The target is acyl carrier protein from Rickettsiales.

Target sequence: MSENIEQKIIAPSVDTLKNDDVKALDRAKIEQKIIQIVAETLRIDETKISLGSKFGDDLAADSLDLVELMMAIEEAFKCDIPDTETKKISTVADAVDYVTKHLNS

Starting minibinder: SPPTKEELAIMLEYSVKKHVPEYVEAYRAEGGLRTEEDIKRDGRGIAEYLFPDYEDTFVQFYRQFLKPVFRLISQ

In silico complex, binder last:
Amino acid sequence: MSENIEQKIIAPSVDTLKNDDVKALDRAKIEQKIIQIVAETLRIDETKISLGSKFGDDLAADSLDLVELMMAIEEAFKCDIPDTETKKISTVADAVDYVTKHLNS
Amino acid sequence: SPPTKEELAIMLEYSVKKHVPEYVEAYRAEGGLRTEEDIKRDGRGIAEYLFPDYEDTFVQFYRQFLKPVFRLISQ
Repeated sequence: MSENIEQKIIAPSVDTLKNDDVKALDRAKIEQKIIQIVAETLRIDETKISLGSKFGDDLAADSLDLVELMMAIEEAFKCDIPDTETKKISTVADAVDYVTKHLNS
Repeated sequence: SPPTKEELAIMLEYSVKKHVPEYVEAYRAEGGLRTEEDIKRDGRGIAEYLFPDYEDTFVQFYRQFLKPVFRLISQ
């Protein structure tokens, strides 16, 4: 009587794939925190804020609201946002990108 | 005649150097009882009084006023 043995080989995931998943989770936490800061600073419902929201056009922030918002983000993440970078930050996603890039400095 | 950009920059620097220490001194003399929201409201009022027709300049004043005021009162 011959026996047939069939093995199924499951290749383990490489650690580099897990690193990409960790970075995605870190960005998601930054996104959620920034949305909370925007909602609190502008006194609007979080459900009305998306990554594509423009602070001025979509969220009705005036020039002084933007100053307060950037200061709140700087405090929350212990980072510095120079005036030259503040002018480039028009959307919630722009703020998330800036913070994500500068947290590892 | 209206001030030039260079004149506005000089006025801005002078105004920040004058108003920050004066505000902190008044805050402390009153017992430090103003809230963060009070300080923001005062800063907006000062900026609008000093630079009502020059939006970029009063926005810069507001930023350059609030940051050092909050830093100094937290010492």

All structures described here are computed, and the effect of each swap is inferred from how a prediction rates the interface rather than from measurement.

## Three swaps on helix 3

The mutant Y62K/R63K/K67R scores below the starting design, which remains the parent sequence. In the parent, binder Tyr62 lies against target Leu64, Val67 and Glu68 and hydrogen-bonds to Glu68. Binder Arg63 forms salt bridges with target Glu74 and Asp83 and a hydrogen bond to the Ile81 backbone. Lysine offers neither a broad ring nor arginine's array of donors, which may explain why the mutant cannot be placed reliably.

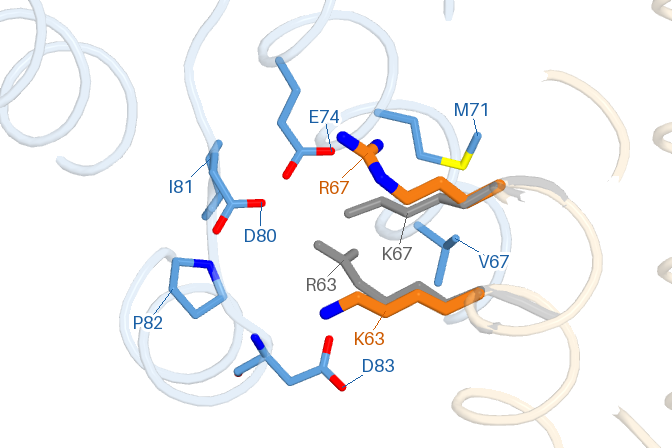
R63K and K67R laid onto the parent's pose near target Val67, Met71, Glu74 and Asp83, with old side chains gray, new ones orange and target residues blue. These views use one predicted model apiece and draw its polar contacts as dashes; only those that persist from model to model count as bonds in the text.

## Acidic residues on helices 2 and 3

E36Q/E37D/D56E is a better predicted binder and becomes the parent sequence. Binder positions 36 and 56 make no consistent target contact before or after, and shortening Glu37 to aspartate reduces its salt bridge with target Arg43 to a glancing contact. These contacts do not explain the gain.

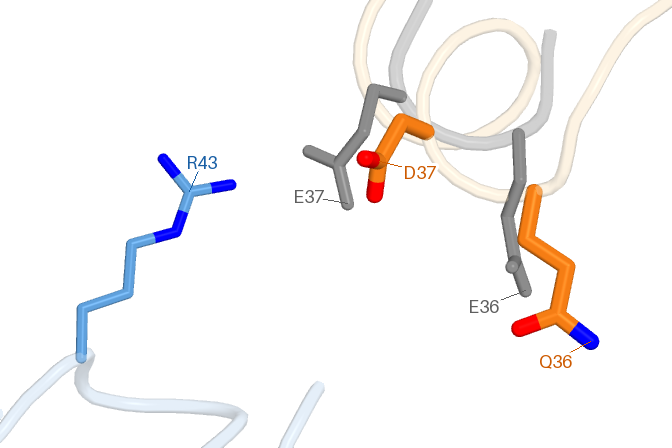
E37D and E36Q, shown with target Arg43.

## Leucine at position 67

E55D/K67L is predicted to be severely damaging, and the parent is kept. Binder Glu55 only grazes target Ser63, whereas binder Lys67 rests its aliphatic stem on target Met71 and pairs its charge with Glu74. Leucine can supply only the nonpolar half of that arrangement, a plausible reason why no dependable pose emerges.

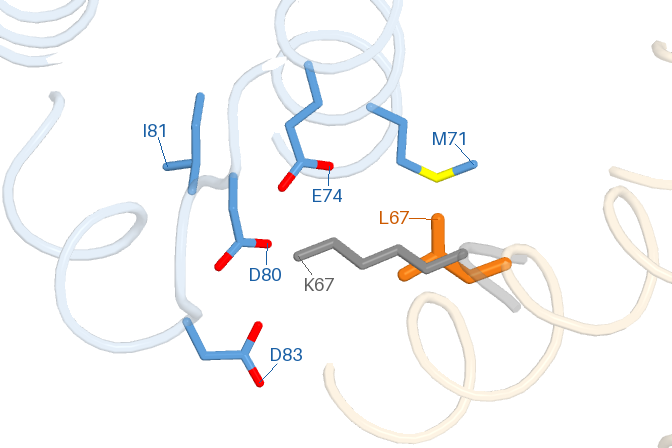
K67L beside target Met71, Glu74 and Asp80.

## Moving an arginine along helix 3

The mutant E55F/R63M/L66R scores far below the parent, with its placement uncertain. Methionine cannot reproduce the salt bridge from binder Arg63 to target Asp83, and arginine puts a charge where binder Leu66 meets nonpolar target Met71. Either could be costly, as could the bulky binder Phe55 near target Ser63.

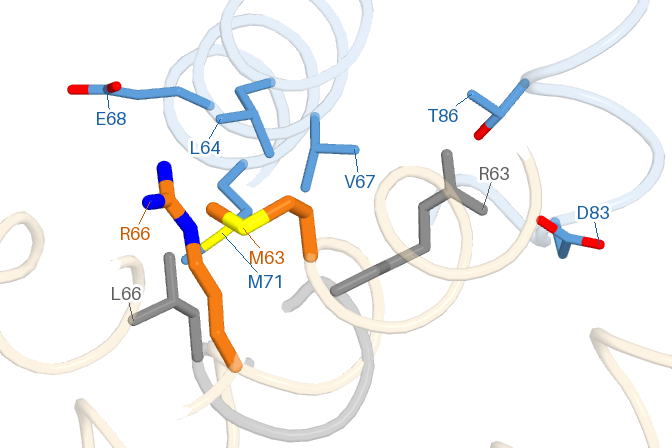
R63M and L66R among target Val67, Met71 and Asp83.

## Two phenylalanines and an arginine

With Y62F/L66F/K67R, the modelled interaction gets much weaker and no binding mode is well defined. Binder Phe62 keeps a ring but lacks the hydroxyl for a hydrogen bond to target Glu68, while binder Phe66 adds bulk beside target Met71. Although each swap is chemically modest, the combination is poorly tolerated.

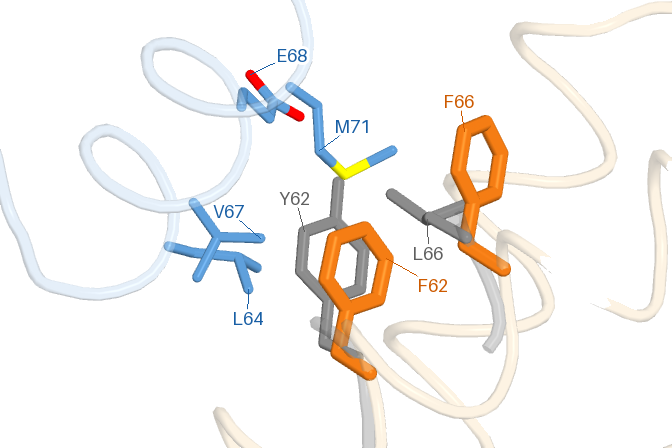
Y62F and L66F facing target Leu64, Val67, Glu68 and Met71.

## A loop glycine with Arg67

Predicted affinity is higher for D53G/K67R, and both swaps are carried forward. Binder Arg67 retains lysine's contact with target Met71 and salt bridge to Glu74, while loop position 53 has no stable target contact in either form. Arginine may pair more effectively, or glycine may relax the loop. Either way, Arg67 alone is unlikely to account for the earlier losses that included it.

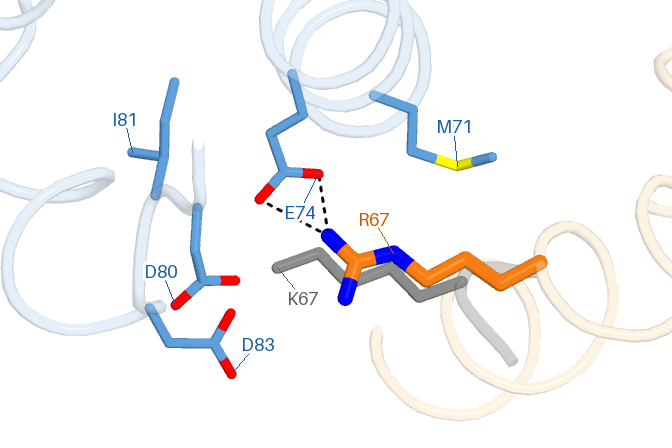
K67R next to target Met71, Glu74 and Asp80.

## Lysine at position 44

R44K/F70L scores below the new parent. Binder Arg44, on helix 2, bridges three target carboxylates, Asp62, Asp65 and Glu68, and contacts Leu64. Lysine keeps only Glu68 and Leu64, and the hydrogen bond from binder Glu55 to target Ser63 also disappears. Binder position 70 merely brushes target Met71 with either side chain, so the thinner charge network is the likelier cause.

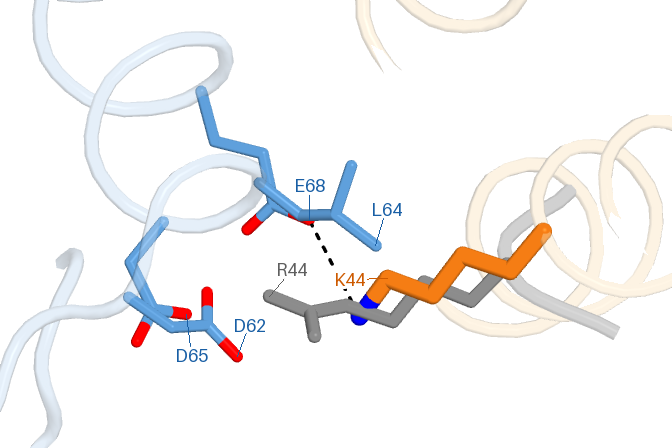
R44K among target Asp62, Leu64, Asp65 and Glu68.

## Restoring three starting residues

Q36E/D37E/R67K is a much poorer predicted binder. Binder position 36 stays out of contact, and Glu37 bridges target Arg43, as Asp37 does in the current parent. Binder Lys67 keeps target Glu74 and gains Asp80 but leaves Met71, which binder Phe70 now contacts more fully. Elsewhere, binder Arg44 loses target Asp62 and Asp65, and binder Val59 loses target Leu64. The cost may come from this wider rearrangement, which cannot be assigned to one swap.

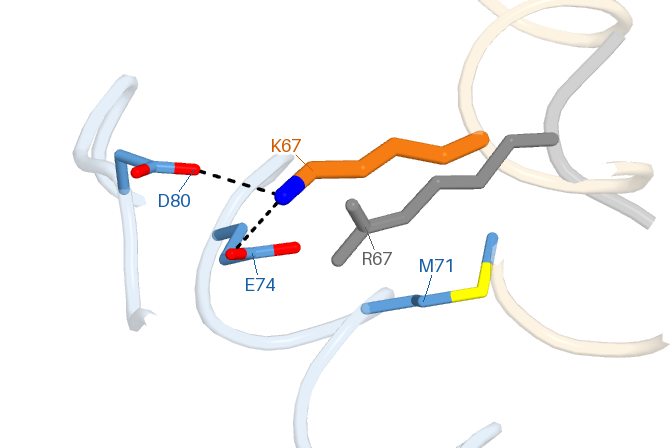
R67K with target Met71, Glu74 and Asp80.

## Serine at 55 and methionine at 62

The modelled interaction is far weaker for E55S/Y62M, whose position on the target is unresolved. Serine may be too short to maintain the hydrogen bond from binder Glu55 to target Ser63. Methionine is nonpolar, but it replaces neither the flat face of binder Tyr62 nor its hydrogen bond to target Glu68.

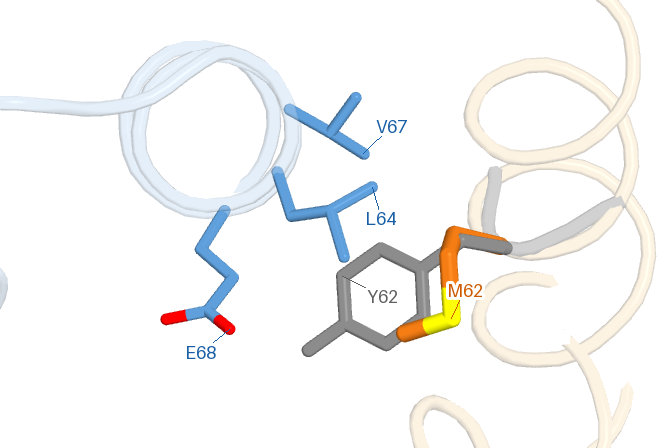
Y62M superimposed on the parent's pose, with target Leu64, Val67 and Glu68.

## Replacing two aromatic rings

F58Q/Y62L scores well below the parent and yields no trustworthy complex. Binder Phe58 and Tyr62 both lie against target Leu64, and Tyr62 extends over Val67 and Glu68. Removing both rings probably leaves this patch poorly covered, although the pair does not reveal which matters more.

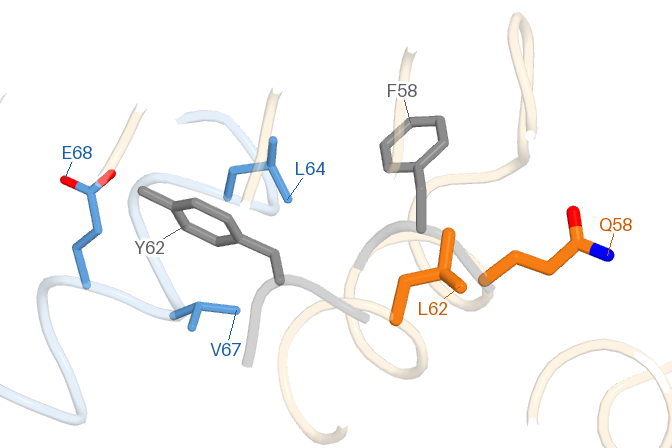
Y62L and F58Q laid onto the parent's pose by target Leu64, Val67 and Glu68.

## Shifting the tyrosine

D37N/F58Y/Y62N is predicted to be strongly damaging, leaving the docking uncertain. Asparagine at binder position 37 lacks the charge that pairs with target Arg43, and at 62 it is small and polar for the surface of target Leu64 and Val67. A tyrosine one turn away, at 58, does not appear to compensate.

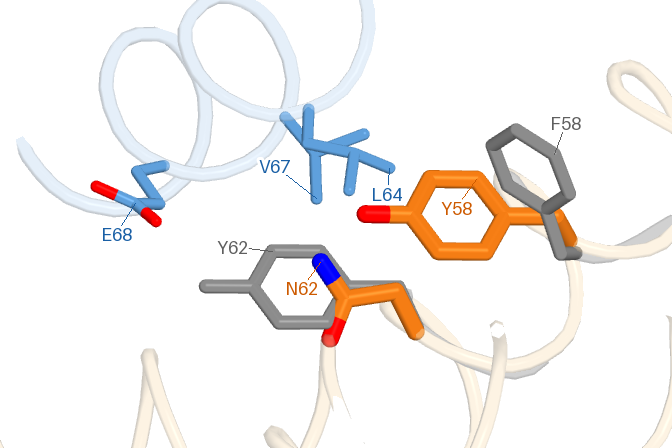
Y62N and F58Y overlaid on the parent's pose near target Leu64, Val67 and Glu68.

## Swapping both Arg44 and Arg63

Predicted affinity is much lower for R44Y/Y62L/R63N, and its pose is unreliable. The swaps remove the binder charges that meet target Asp62, Asp65, Glu68 and Asp83, along with the ring of binder Tyr62. Such an acidic surface would be expected to disfavor these neutral replacements.

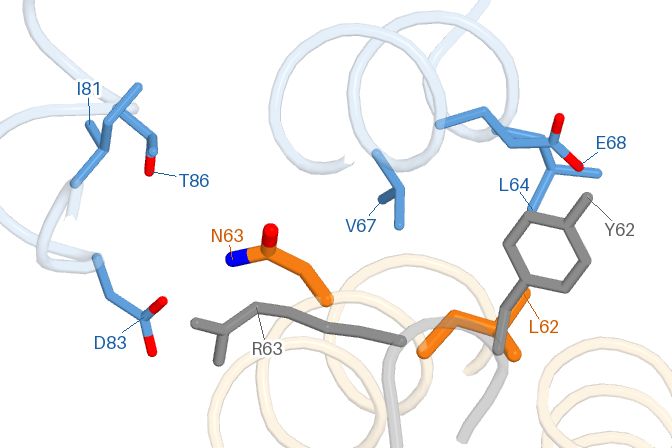
R63N and Y62L with target Leu64, Val67, Glu68 and Asp83.

## Proline in helix 3

The mutant D37S/E55P/R67Y falls far below the parent in score and has no settled orientation. Binder Ser37 and Tyr67 cannot form the salt bridges to target Arg43 and Glu74. Proline at binder position 55 lacks the carboxylate that meets target Ser63 and may also distort the helix.

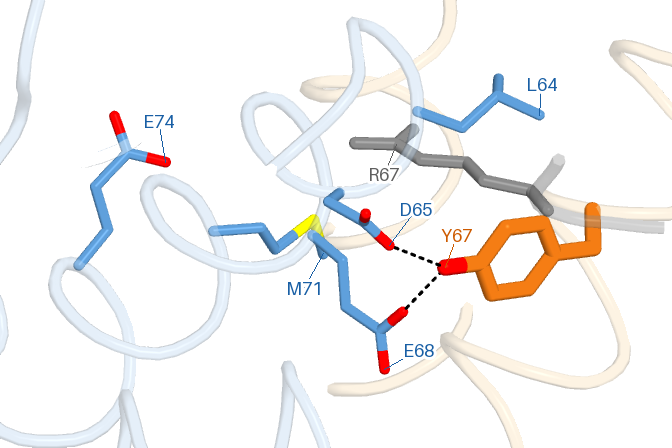
R67Y shown with target Glu68, Met71 and Glu74.

## Two charge reversals and an alanine

K40E/E55R/R63A is a far poorer predicted binder, with no convincing placement. Binder Lys40 lies against target Glu68, so glutamate there is likely to be repelled. Alanine at binder position 63 gives up the contacts with target Val67 and Asp83, and binder Arg55 changes the partner of target Ser63 from a hydrogen-bond acceptor to a donor.

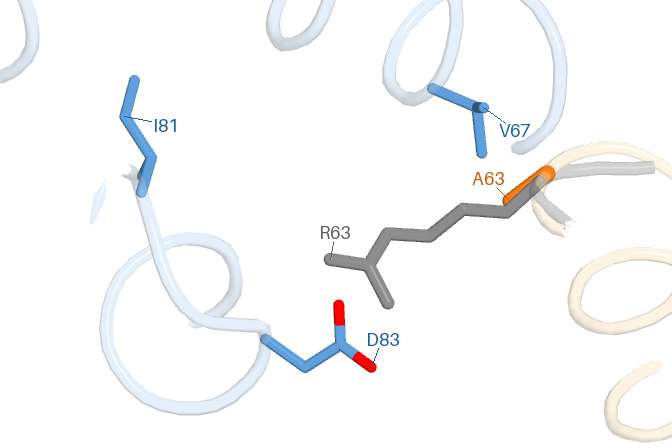
R63A laid onto the parent's pose beside target Val67, Ile81 and Asp83.

## Exchanging charged and nonpolar positions

R44M/L66K/R67I greatly weakens the modelled interaction, and the complex is poorly defined. Binder Met44 and Ile67 present nonpolar groups to target Asp62, Asp65, Glu68 and Glu74, while binder Lys66 brings a charge to target Met71. All three swaps appear to mismatch the local chemistry.

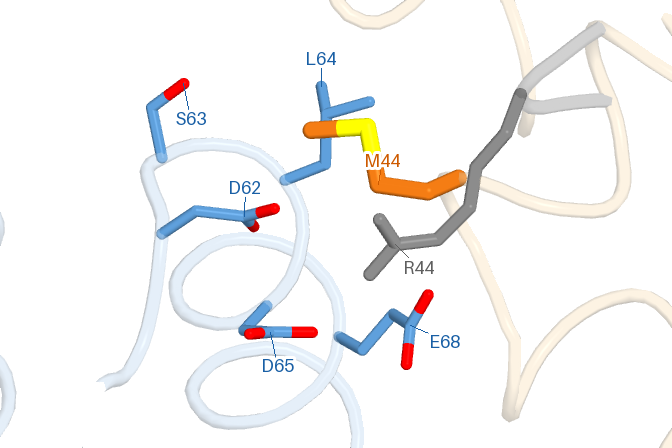
R44M superimposed on the parent's pose near target Asp62, Leu64, Asp65 and Glu68.

## Leucine at 58 and lysine at 62

F58L/Y62K also scores far below the parent, without a credible pose. Binder Leu58 keeps a nonpolar group for target Leu64, and binder Lys62 could in principle pair with target Glu68. The result suggests that a complementary charge is no substitute for tyrosine's coverage of target Leu64 and Val67.

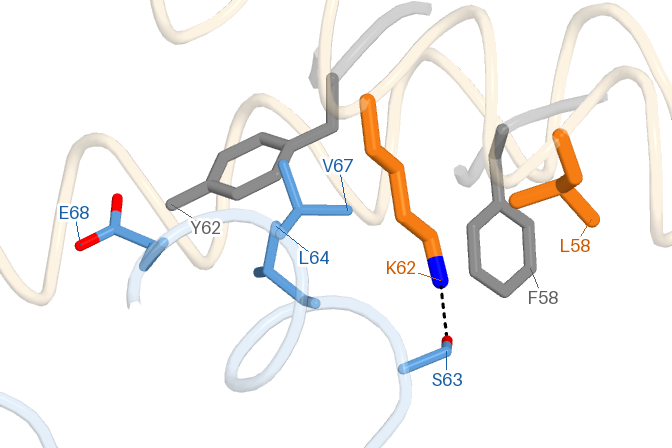
Y62K and F58L with target Ser63, Leu64, Val67 and Glu68.

## Glutamine at 58 with two helix 2 swaps

Q36E/I46M/F58Q is predicted to be advantageous and becomes the parent sequence. Binder positions 36 and 46 have no persistent target contact before or after. Binder Gln58 only skims target Leu64, where phenylalanine lay against it, and binder Val59 shifts from target Leu64 to Ser63. These changes do not clearly explain the gain. They do suggest that the ring at 58 is dispensable, pointing to Y62L as the main liability in F58Q/Y62L.

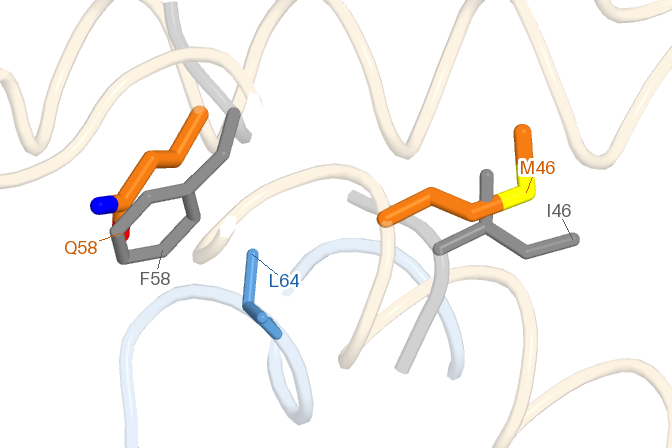
F58Q and I46M, shown with target Leu64.

## What the target favors

This last mutant is the best design overall, scoring far above the start with a confidently predicted interface. It carries E37D/I46M/D53G/D56E/F58Q/K67R, with position 36 back at glutamate.

Final sequence: SPPTKEELAIMLEYSVKKHVPEYVEAYRAEGGLRTEDDIKRDGRGMAEYLFPGYEETQVQFYRQFLRPVFRLISQ

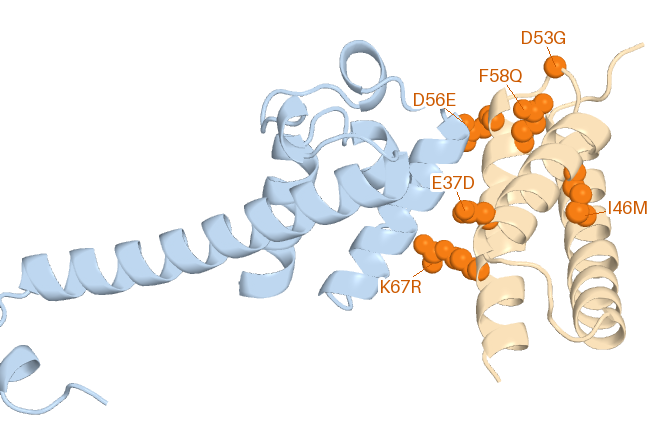
The final complex, with the target pale blue, the binder pale orange and side chains that differ from the start as orange spheres.

The predictions favor a binder that covers the target's nonpolar Leu64, Val67 and Met71 while meeting the surrounding carboxylates with long, positive side chains. On binder helix 3, tyrosine at 62 spans target Leu64 and Val67 and hydrogen-bonds to Glu68, and nonpolar Leu66 and Phe70 cover Met71. Arginine suits binder position 44, facing target Asp62, Asp65 and Glu68; position 63, facing Val67 and Asp83; and position 67, facing Met71 and Glu74. Binder Lys40 adds a contact with target Glu68.

Acidic binder residues suit the remaining polar sites: Asp37 pairs with target Arg43, Glu56 with Lys87, and Glu55 hydrogen-bonds to Ser63, which binder Val59 also contacts. Binder position 58 accepts a polar glutamine.

The predictions disfavor replacing binder Tyr62, neutralizing or shortening the three arginines, placing a charge at 66, or putting an acid at 40. Every mutant altering Glu55 also scores far lower. Because no swap is tested alone, these preferences are inferences from combinations, strongest for Tyr62, where every replacement tried accompanies a lower score.